Scientist: The target is a sigma 54 modulation protein / S30EA ribosomal protein from the Microgenomates group, possibly just one domain of it.

Its sequence is: MGIMELVMRIGFLWSGLDNKKERREGVVRKRLMSLGRLLSNFSKESQRARVGIYKRERWGYRVKFEMELPGKKIFAEGKGKDLIKTVVEVREKVKRQIKGHVERLRGN

The starting nanobody is: QVQLQESGGGLVQAGGSLRLSCAASGSTFSIYSMGWYRQAPGKQRELVAVIHGGGILYADSVKGRFTISRDNAKNTVYLQMDSLRPEDTAVYYCNAINRYNYNDWYWGQGTQVTVSS

In silico complex, binder last:
Amino acid sequence: MGIMELVMRIGFLWSGLDNKKERREGVVRKRLMSLGRLLSNFSKESQRARVGIYKRERWGYRVKFEMELPGKKIFAEGKGKDLIKTVVEVREKVKRQIKGHVERLRGN
Amino acid sequence: QVQLQESGGGLVQAGGSLRLSCAASGSTFSIYSMGWYRQAPGKQRELVAVIHGGGILYADSVKGRFTISRDNAKNTVYLQMDSLRPEDTAVYYCNAINRYNYNDWYWGQGTQVTVSS
Repeated sequence: MGIMELVMRIGFLWSGLDNKKERREGVVRKRLMSLGRLLSNFSKESQRARVGIYKRERWGYRVKFEMELPGKKIFAEGKGKDLIKTVVEVREKVKRQIKGHVERLRGN
Repeated sequence: QVQLQESGGGLVQAGGSLRLSCAASGSTFSIYSMGWYRQAPGKQRELVAVIHGGGILYADSVKGRFTISRDNAKNTVYLQMDSLRPEDTAVYYCNAINRYNYNDWYWGQGTQVTVSS
């Protein structure tokens, strides 16, 4: 025992990335799954994320993350020319929001 | 805008159970989550549980012993407290938490739970 179960479910929306190889969905999913440790005290029904990834030829990528938590709706977004770096930047914004939310709930 | 009334508190022996109720009147808009907090003498008020839709968060100290639930038809949230311990003794408060504005919280007046050893 001691193996972390994969509990967070991610629904992806892809725009401007019709070639599935360019999506690198497995890599993106793996990078976002690290958030699961912050969600372990929330029920499974709370551990559902929607992630939108939008590519434009001139701009690169826009990444949007949404999740419904008890007491707070989580939303973060970012833009960048590198898909994986942009995903990681959005993940860090989400991490801060989840930690801040738990701290706020516990400090009241 | 939101009025909350707790009930179901009382005196119970350690190992026993109680079920708290919180009736909400006014609008329990989709922007509010419902929760339970408690405050023991000499301590700060602490989180017990929060529920919104099917999503739930429990404090570590009550996980596995307490269950929060809701009945949308009755605008009522419940806290089933099992395997009670003397350290669960506190005034229990129901609250409504604005999911978009942390300054917009409503509180009930509290119900006393006393767990004797």

Both chains are numbered sequentially, without an antibody numbering scheme. Where is the site?

Colleague: It spans the target's S40 to S46 stretch, the strands and loop from E68 to K73, and a helix and tail from H101 to N108. All structures and binding outcomes here are computer predictions, not measurements.

Scientist: The first step is N98L with R99D, in the binder's CDR3. N98 grazes target G71, while R99 forms a salt bridge with E68 and rests against G71 and K72. What happens?

Colleague: The modelled interaction gets much weaker, with no reliable pose. Aspartate probably repels E68, though N98L may contribute.

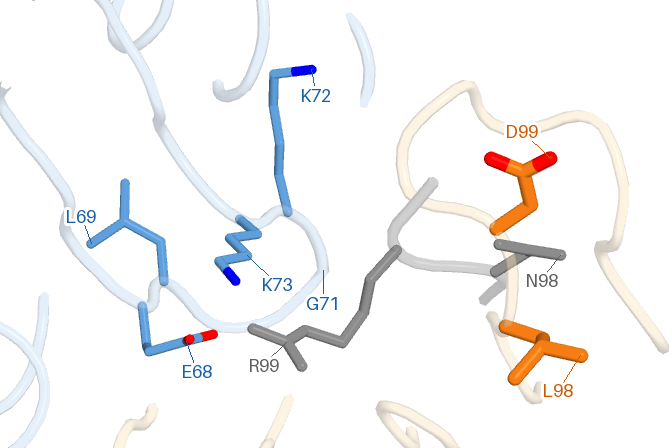
R99D and N98L overlaid on the earlier pose near E68 and G71, with old side chains gray, new ones orange and target residues blue. Each close-up shows one of several predicted models, with close polar atoms joined by dashes; the text follows the consensus of the predictions, so the two can differ.

Scientist: What about I97T? This CDR3 isoleucine only brushes target G71 and L105.

Colleague: Predicted binding is far weaker, and the nanobody's placement becomes uncertain. Such light contacts don't explain that.

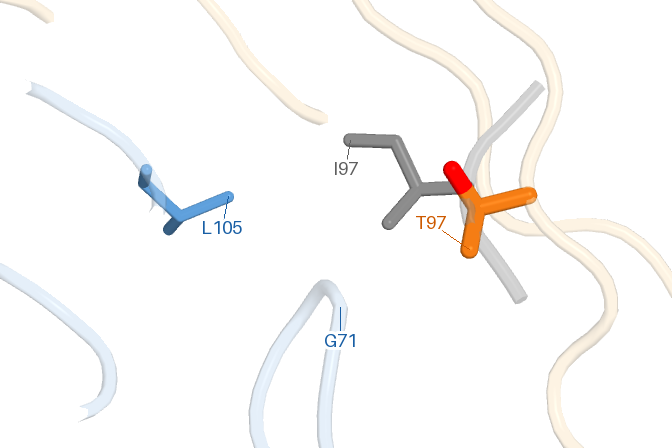
I97T overlaid on the earlier pose, near G71 and L105.

Scientist: And I97V, beside the same two residues?

Colleague: The modelled interaction weakens sharply, with no dependable pose. Valine stays hydrophobic, so added polarity can't account for both results.

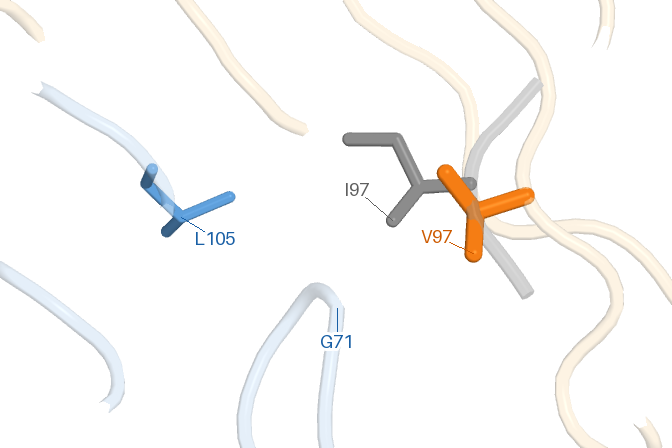
I97V overlaid on the earlier pose, near G71 and L105.

Scientist: In CDR2, the backbone of G54 hydrogen-bonds to target S43. What does G54S do?

Colleague: The modelled interaction is essentially unchanged. Serine lies against E45 but loses the S43 bond, perhaps an even trade. The starting design stays.

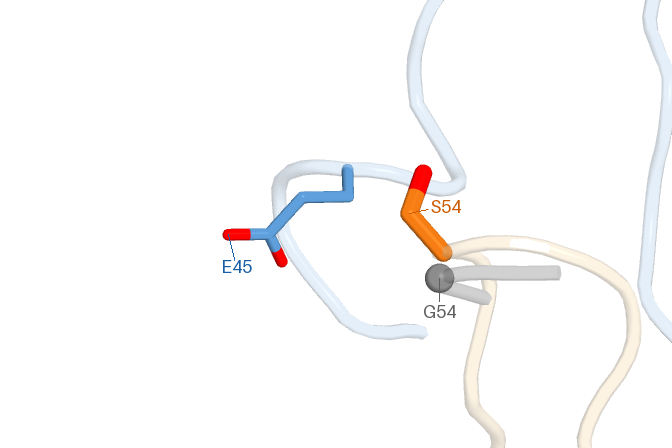
G54S beside target E45.

Scientist: Next come S33T in CDR1 and L57F in CDR2. S33 hydrogen-bonds to the target's G71 backbone, and L57 sits against N41 and F42.

Colleague: The modelled interaction gets stronger, making this the current lead. T33 keeps the bond and nestles against G71, while F57 also reaches V102. Binder Y58 gains a hydrogen bond to N41 and Y102 one to G71, though Y100 leaves K73. Fuller packing probably helps, but either mutation could be responsible.

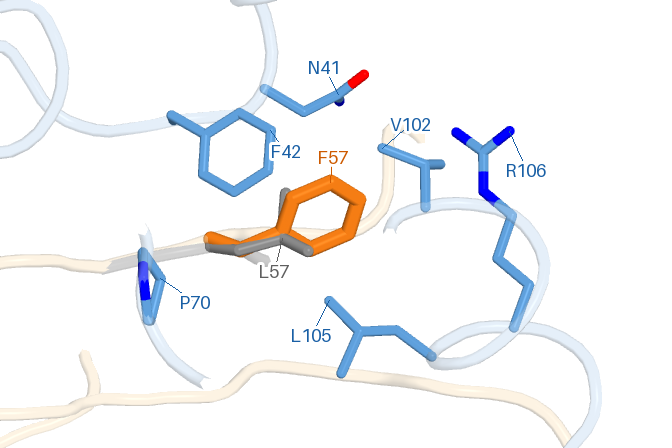
L57F among target N41, F42 and V102.

Scientist: How about Y58F with Y102D? Y58, in CDR2, bonds to target N41 through its backbone. Y102, in CDR3, bonds to G71's backbone and leans on R104.

Colleague: Predicted binding holds level, so neither is kept. F58 preserves the backbone bonds, which need no hydroxyl. D102 exchanges the G71 bond for a salt bridge with R104, possibly breaking even.

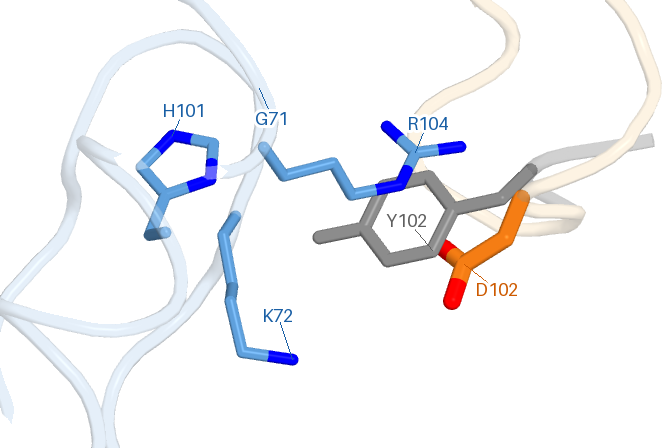
Y102D near target G71 and R104.

Scientist: Now F57Q with W105R. F57 covers target N41, F42 and V102, and CDR3's W105 touches N108.

Colleague: The modelled interaction is much weaker, and no convincing pose emerges. Two aromatic rings give way to polar groups, so lost packing at either position could explain it.

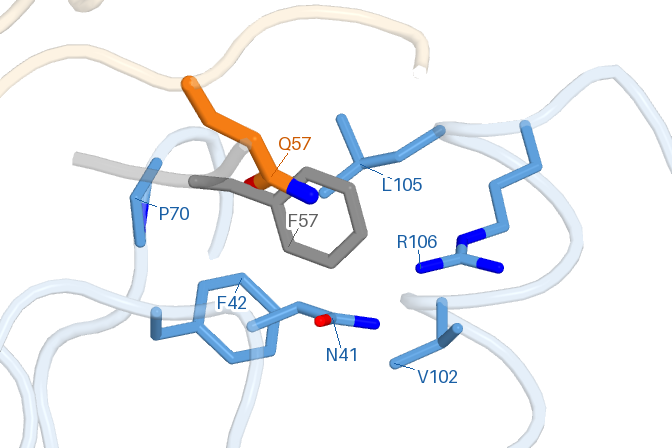
F57Q near target N41, F42 and V102.

Scientist: What if F57E alone replaces the ring on that patch?

Colleague: Far weaker predicted binding follows, without a settled pose. A charge is probably costly to bury against hydrophobic F42 and V102.

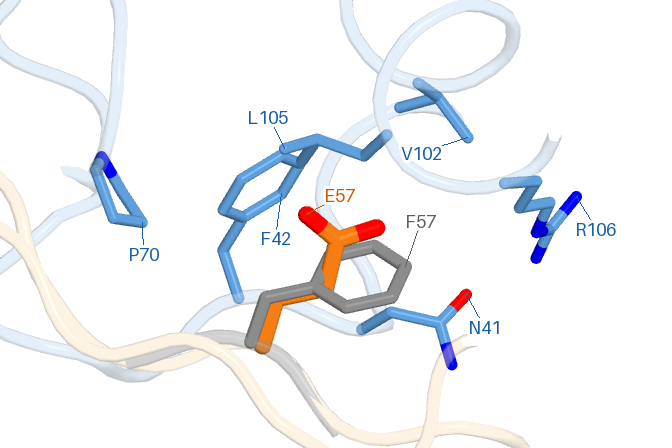
F57E overlaid on the earlier pose, near F42 and V102.

Scientist: Then T33S with V50A. T33 bonds to and packs against target G71, while CDR2's V50 contacts P70 and L105.

Colleague: The modelled interaction weakens greatly, leaving the pose uncertain. The starting design docks with S33, so I suspect alanine leaves a gap at P70 and L105, though V50A isn't tested alone.

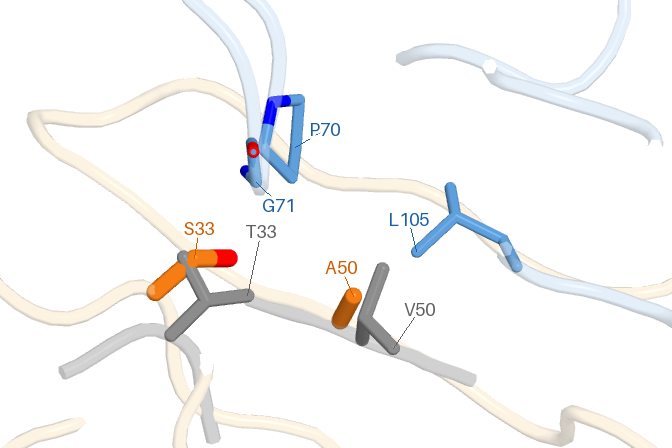
T33S and V50A near target P70, G71 and L105.

Scientist: And I56N with F57D? I56's backbone bonds to target S43 and S46, next to F57 on N41, F42 and V102.

Colleague: Predicted binding becomes much weaker, with no trustworthy pose. Aspartate plausibly suits the patch as poorly as glutamate, which obscures any effect of I56N.

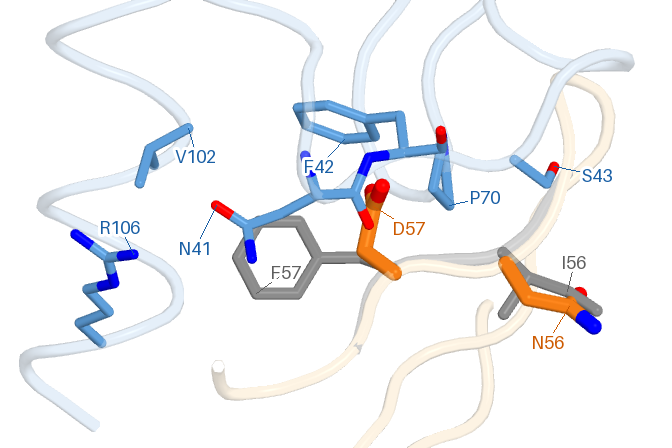
F57D and I56N overlaid on the earlier pose, near F42, S43 and V102.

Scientist: What does I97T do in the current lead, where I97 just grazes target L105?

Colleague: The modelled interaction gets much stronger, and this becomes the current lead. T97 lightly touches R104 and N108. Framework Y37 gains a hydrogen bond to N108, while binder W105 loses contact there. Those shifts hardly explain the size of the gain. The same mutation has the opposite effect in the starting design, so it apparently depends on T33, F57 or both.

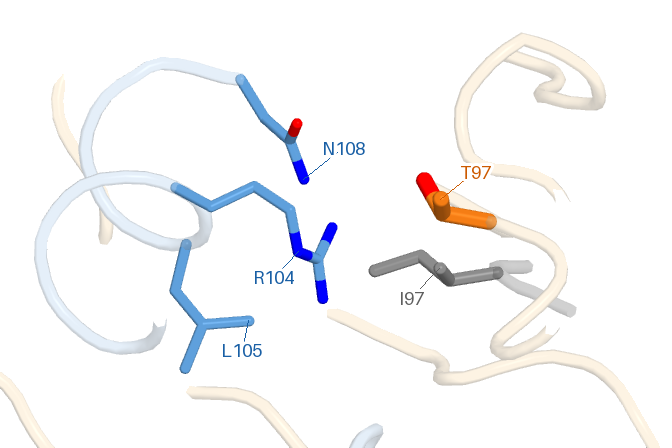
I97T near target R104, L105 and N108.

Scientist: Next is F57Q with R99K. F57 still covers N41, F42 and V102, and R99 pairs with E68 and touches G71.

Colleague: A far weaker modelled interaction results, lacking a reliable pose. Glutamine gives up the ring, and lysine, although positive, may not reproduce arginine's geometry at E68. Either could matter.

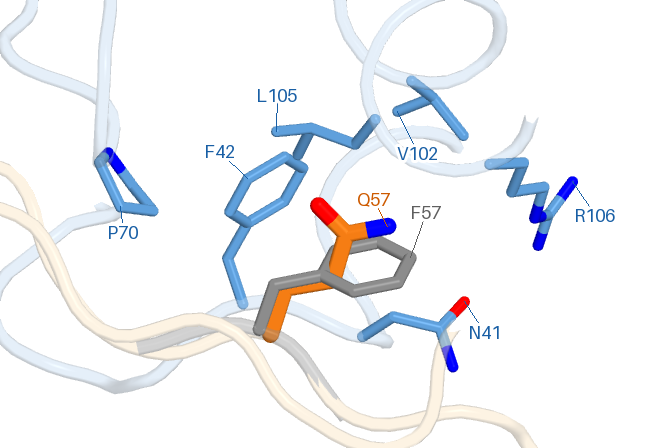
F57Q overlaid on the earlier pose, near F42 and V102.

Scientist: What about G55F with N95Y? G55, in CDR2, skims target S43, S46 and P70. N95, at the base of CDR3, skims N108.

Colleague: The modelled interaction gets much weaker. F55 does pack against E45, S46, E68 and P70, and Y95 grazes L105 and N108, but binder V50 loses P70. Either ring might disturb the fit; added contacts don't guarantee a gain.

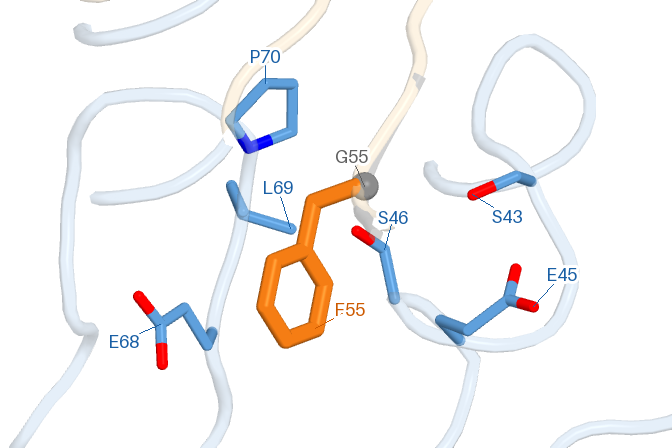
G55F among target E45, S46, E68 and P70.

Scientist: Suppose F57L accompanies R99K, altering the contacts with N41, F42 and V102 and the bridge to E68.

Colleague: Predicted binding again turns far weaker, with the placement unresolved. Leucine is compatible with the starting pose, which casts suspicion on lysine without isolating it.

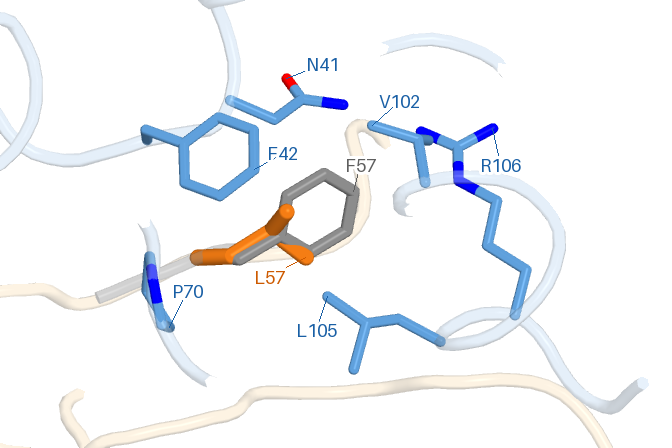
F57L near target N41, F42 and V102.

Scientist: Now I51F with Y102D. CDR2's I51 scarcely touches target P70, while Y102 bonds to and rests on R104.

Colleague: The modelled interaction weakens drastically, and no clear pose remains. An earlier lead tolerates Y102D alongside Y58F, so phenylalanine may be crowding CDR2, although the background has changed too.

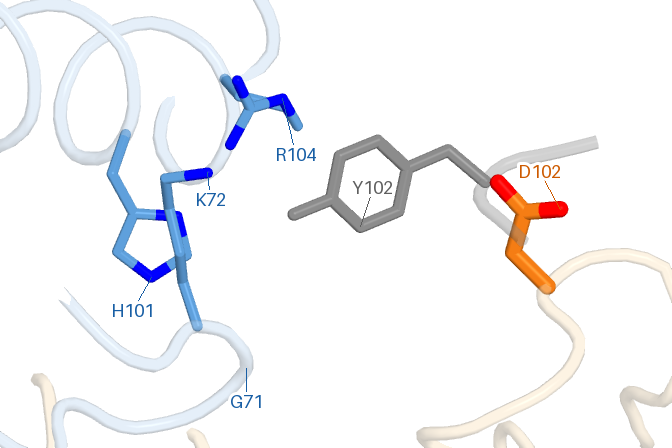
Y102D near target G71 and R104.

Scientist: And F57N by itself, facing N41, F42 and V102?

Colleague: Much weaker predicted binding, with no firm pose. Asparagine is neutral, which suggests that losing hydrophobic bulk here is harmful even without a charge.

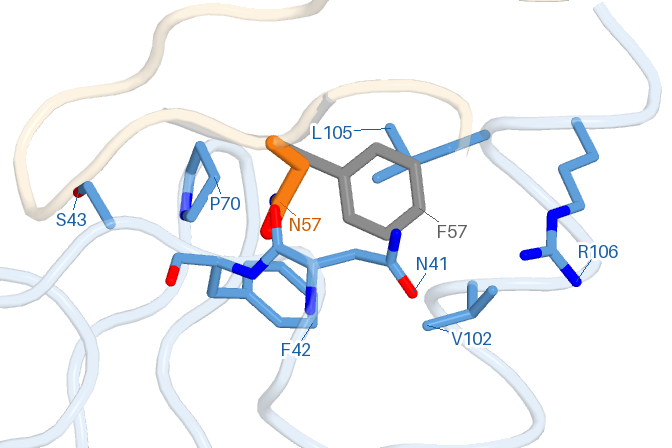
F57N overlaid on the earlier pose, near F42 and V102.

Scientist: How does F57L fare with Y58L? F57 covers that same patch, and Y58's backbone holds target N41.

Colleague: The modelled interaction gets weaker, though the pose survives. L58 keeps the backbone bonds, while L57 touches N41 and F42 but no longer V102. That shorter reach is a likely cause, although Y58L may share the blame.

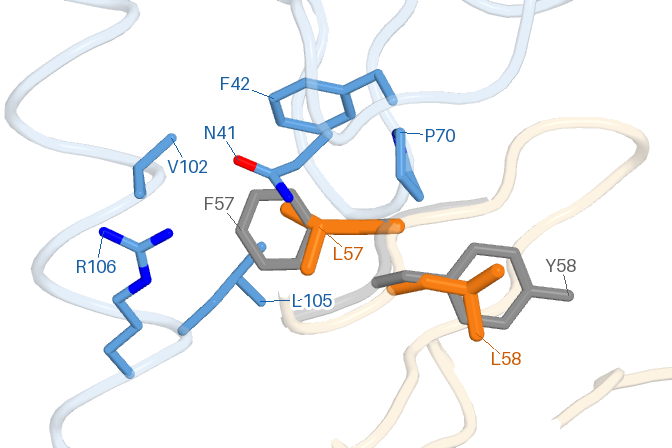
F57L and Y58L near target N41, F42 and V102.

Scientist: What about I51S with G55H? Both old residues brush target P70, and G55 also skims S43 and S46.

Colleague: The modelled interaction stays about the same, so the current lead stands. H55 hydrogen-bonds to S46 and the backbones of E45 and E68, and lies against P70. S51 makes no lasting contact. The new bonds may merely repay the cost of displacing water, or offset a loss from I51S.

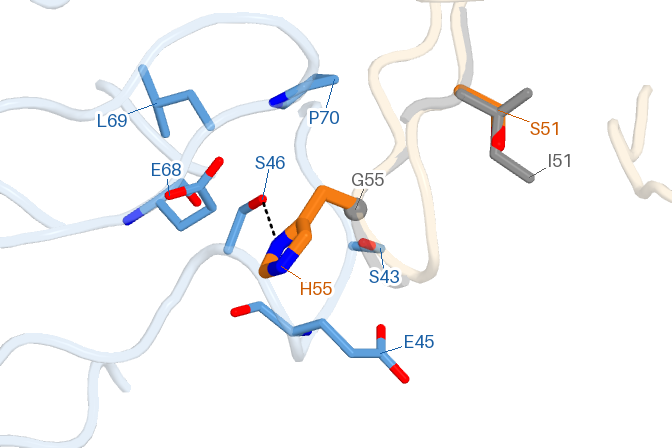
G55H and I51S near target E45, S46, E68 and P70.

Scientist: Then G54P with G55L. G54 lightly touches target S43 and E45, and G55 does the same at S43, S46 and P70.

Colleague: The modelled interaction gets stronger, and both are kept. P54 rests on E45 and bonds to S43 through its backbone. L55 fits among E45, S46, E68, L69 and P70. Binder I56 now packs on S43, and K63 bonds to N41. Proline may stiffen the loop while leucine fills the hollow, but their contributions can't be separated.

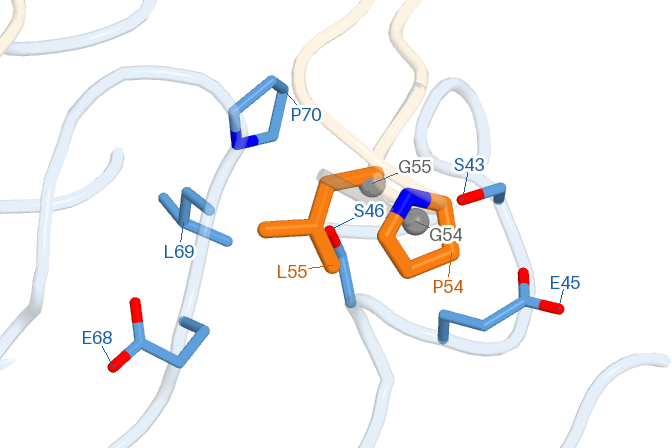
G55L and G54P among target S43, E45, S46, E68, L69 and P70.

Scientist: Which design comes out best overall?

Colleague: That one, carrying S33T, G54P, G55L, L57F and I97T. Its modelled interaction is much stronger than the starting design's, and its interface is confidently predicted.

Its sequence is: QVQLQESGGGLVQAGGSLRLSCAASGSTFSIYTMGWYRQAPGKQRELVAVIHGPLIFYADSVKGRFTISRDNAKNTVYLQMDSLRPEDTAVYYCNATNRYNYNDWYWGQGTQVTVSS

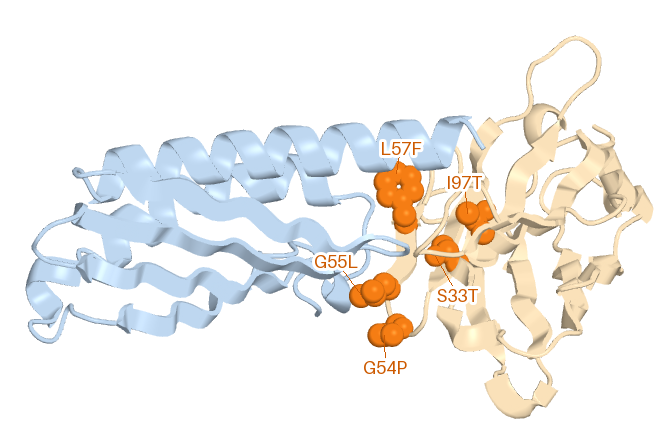
The final complex, with the target pale blue, the binder pale orange and side chains that differ from the start as orange spheres.

Scientist: So what does this target want from a binder?

Colleague: The predictions favor an aromatic ring at binder position 57, against target N41, F42 and V102. The backbones of binder residues 54, 56 and 58 hold S43 and N41, while V50 supplies hydrophobic cover for P70 and L105. Proline and leucine suit 54 and 55 as a pair. Threonine fits at 33 beside G71, and at 97 once T33 and F57 are present. R99 offers a positive partner for E68, and framework Y37 and R45 bond to the target's L105 to N108 end.

Above all, the predictions argue against polar or acidic residues at 57. Replacing R99, shrinking V50, or adding large rings at 51 or at 55 and 95 also looks risky, though that evidence comes only from paired mutations.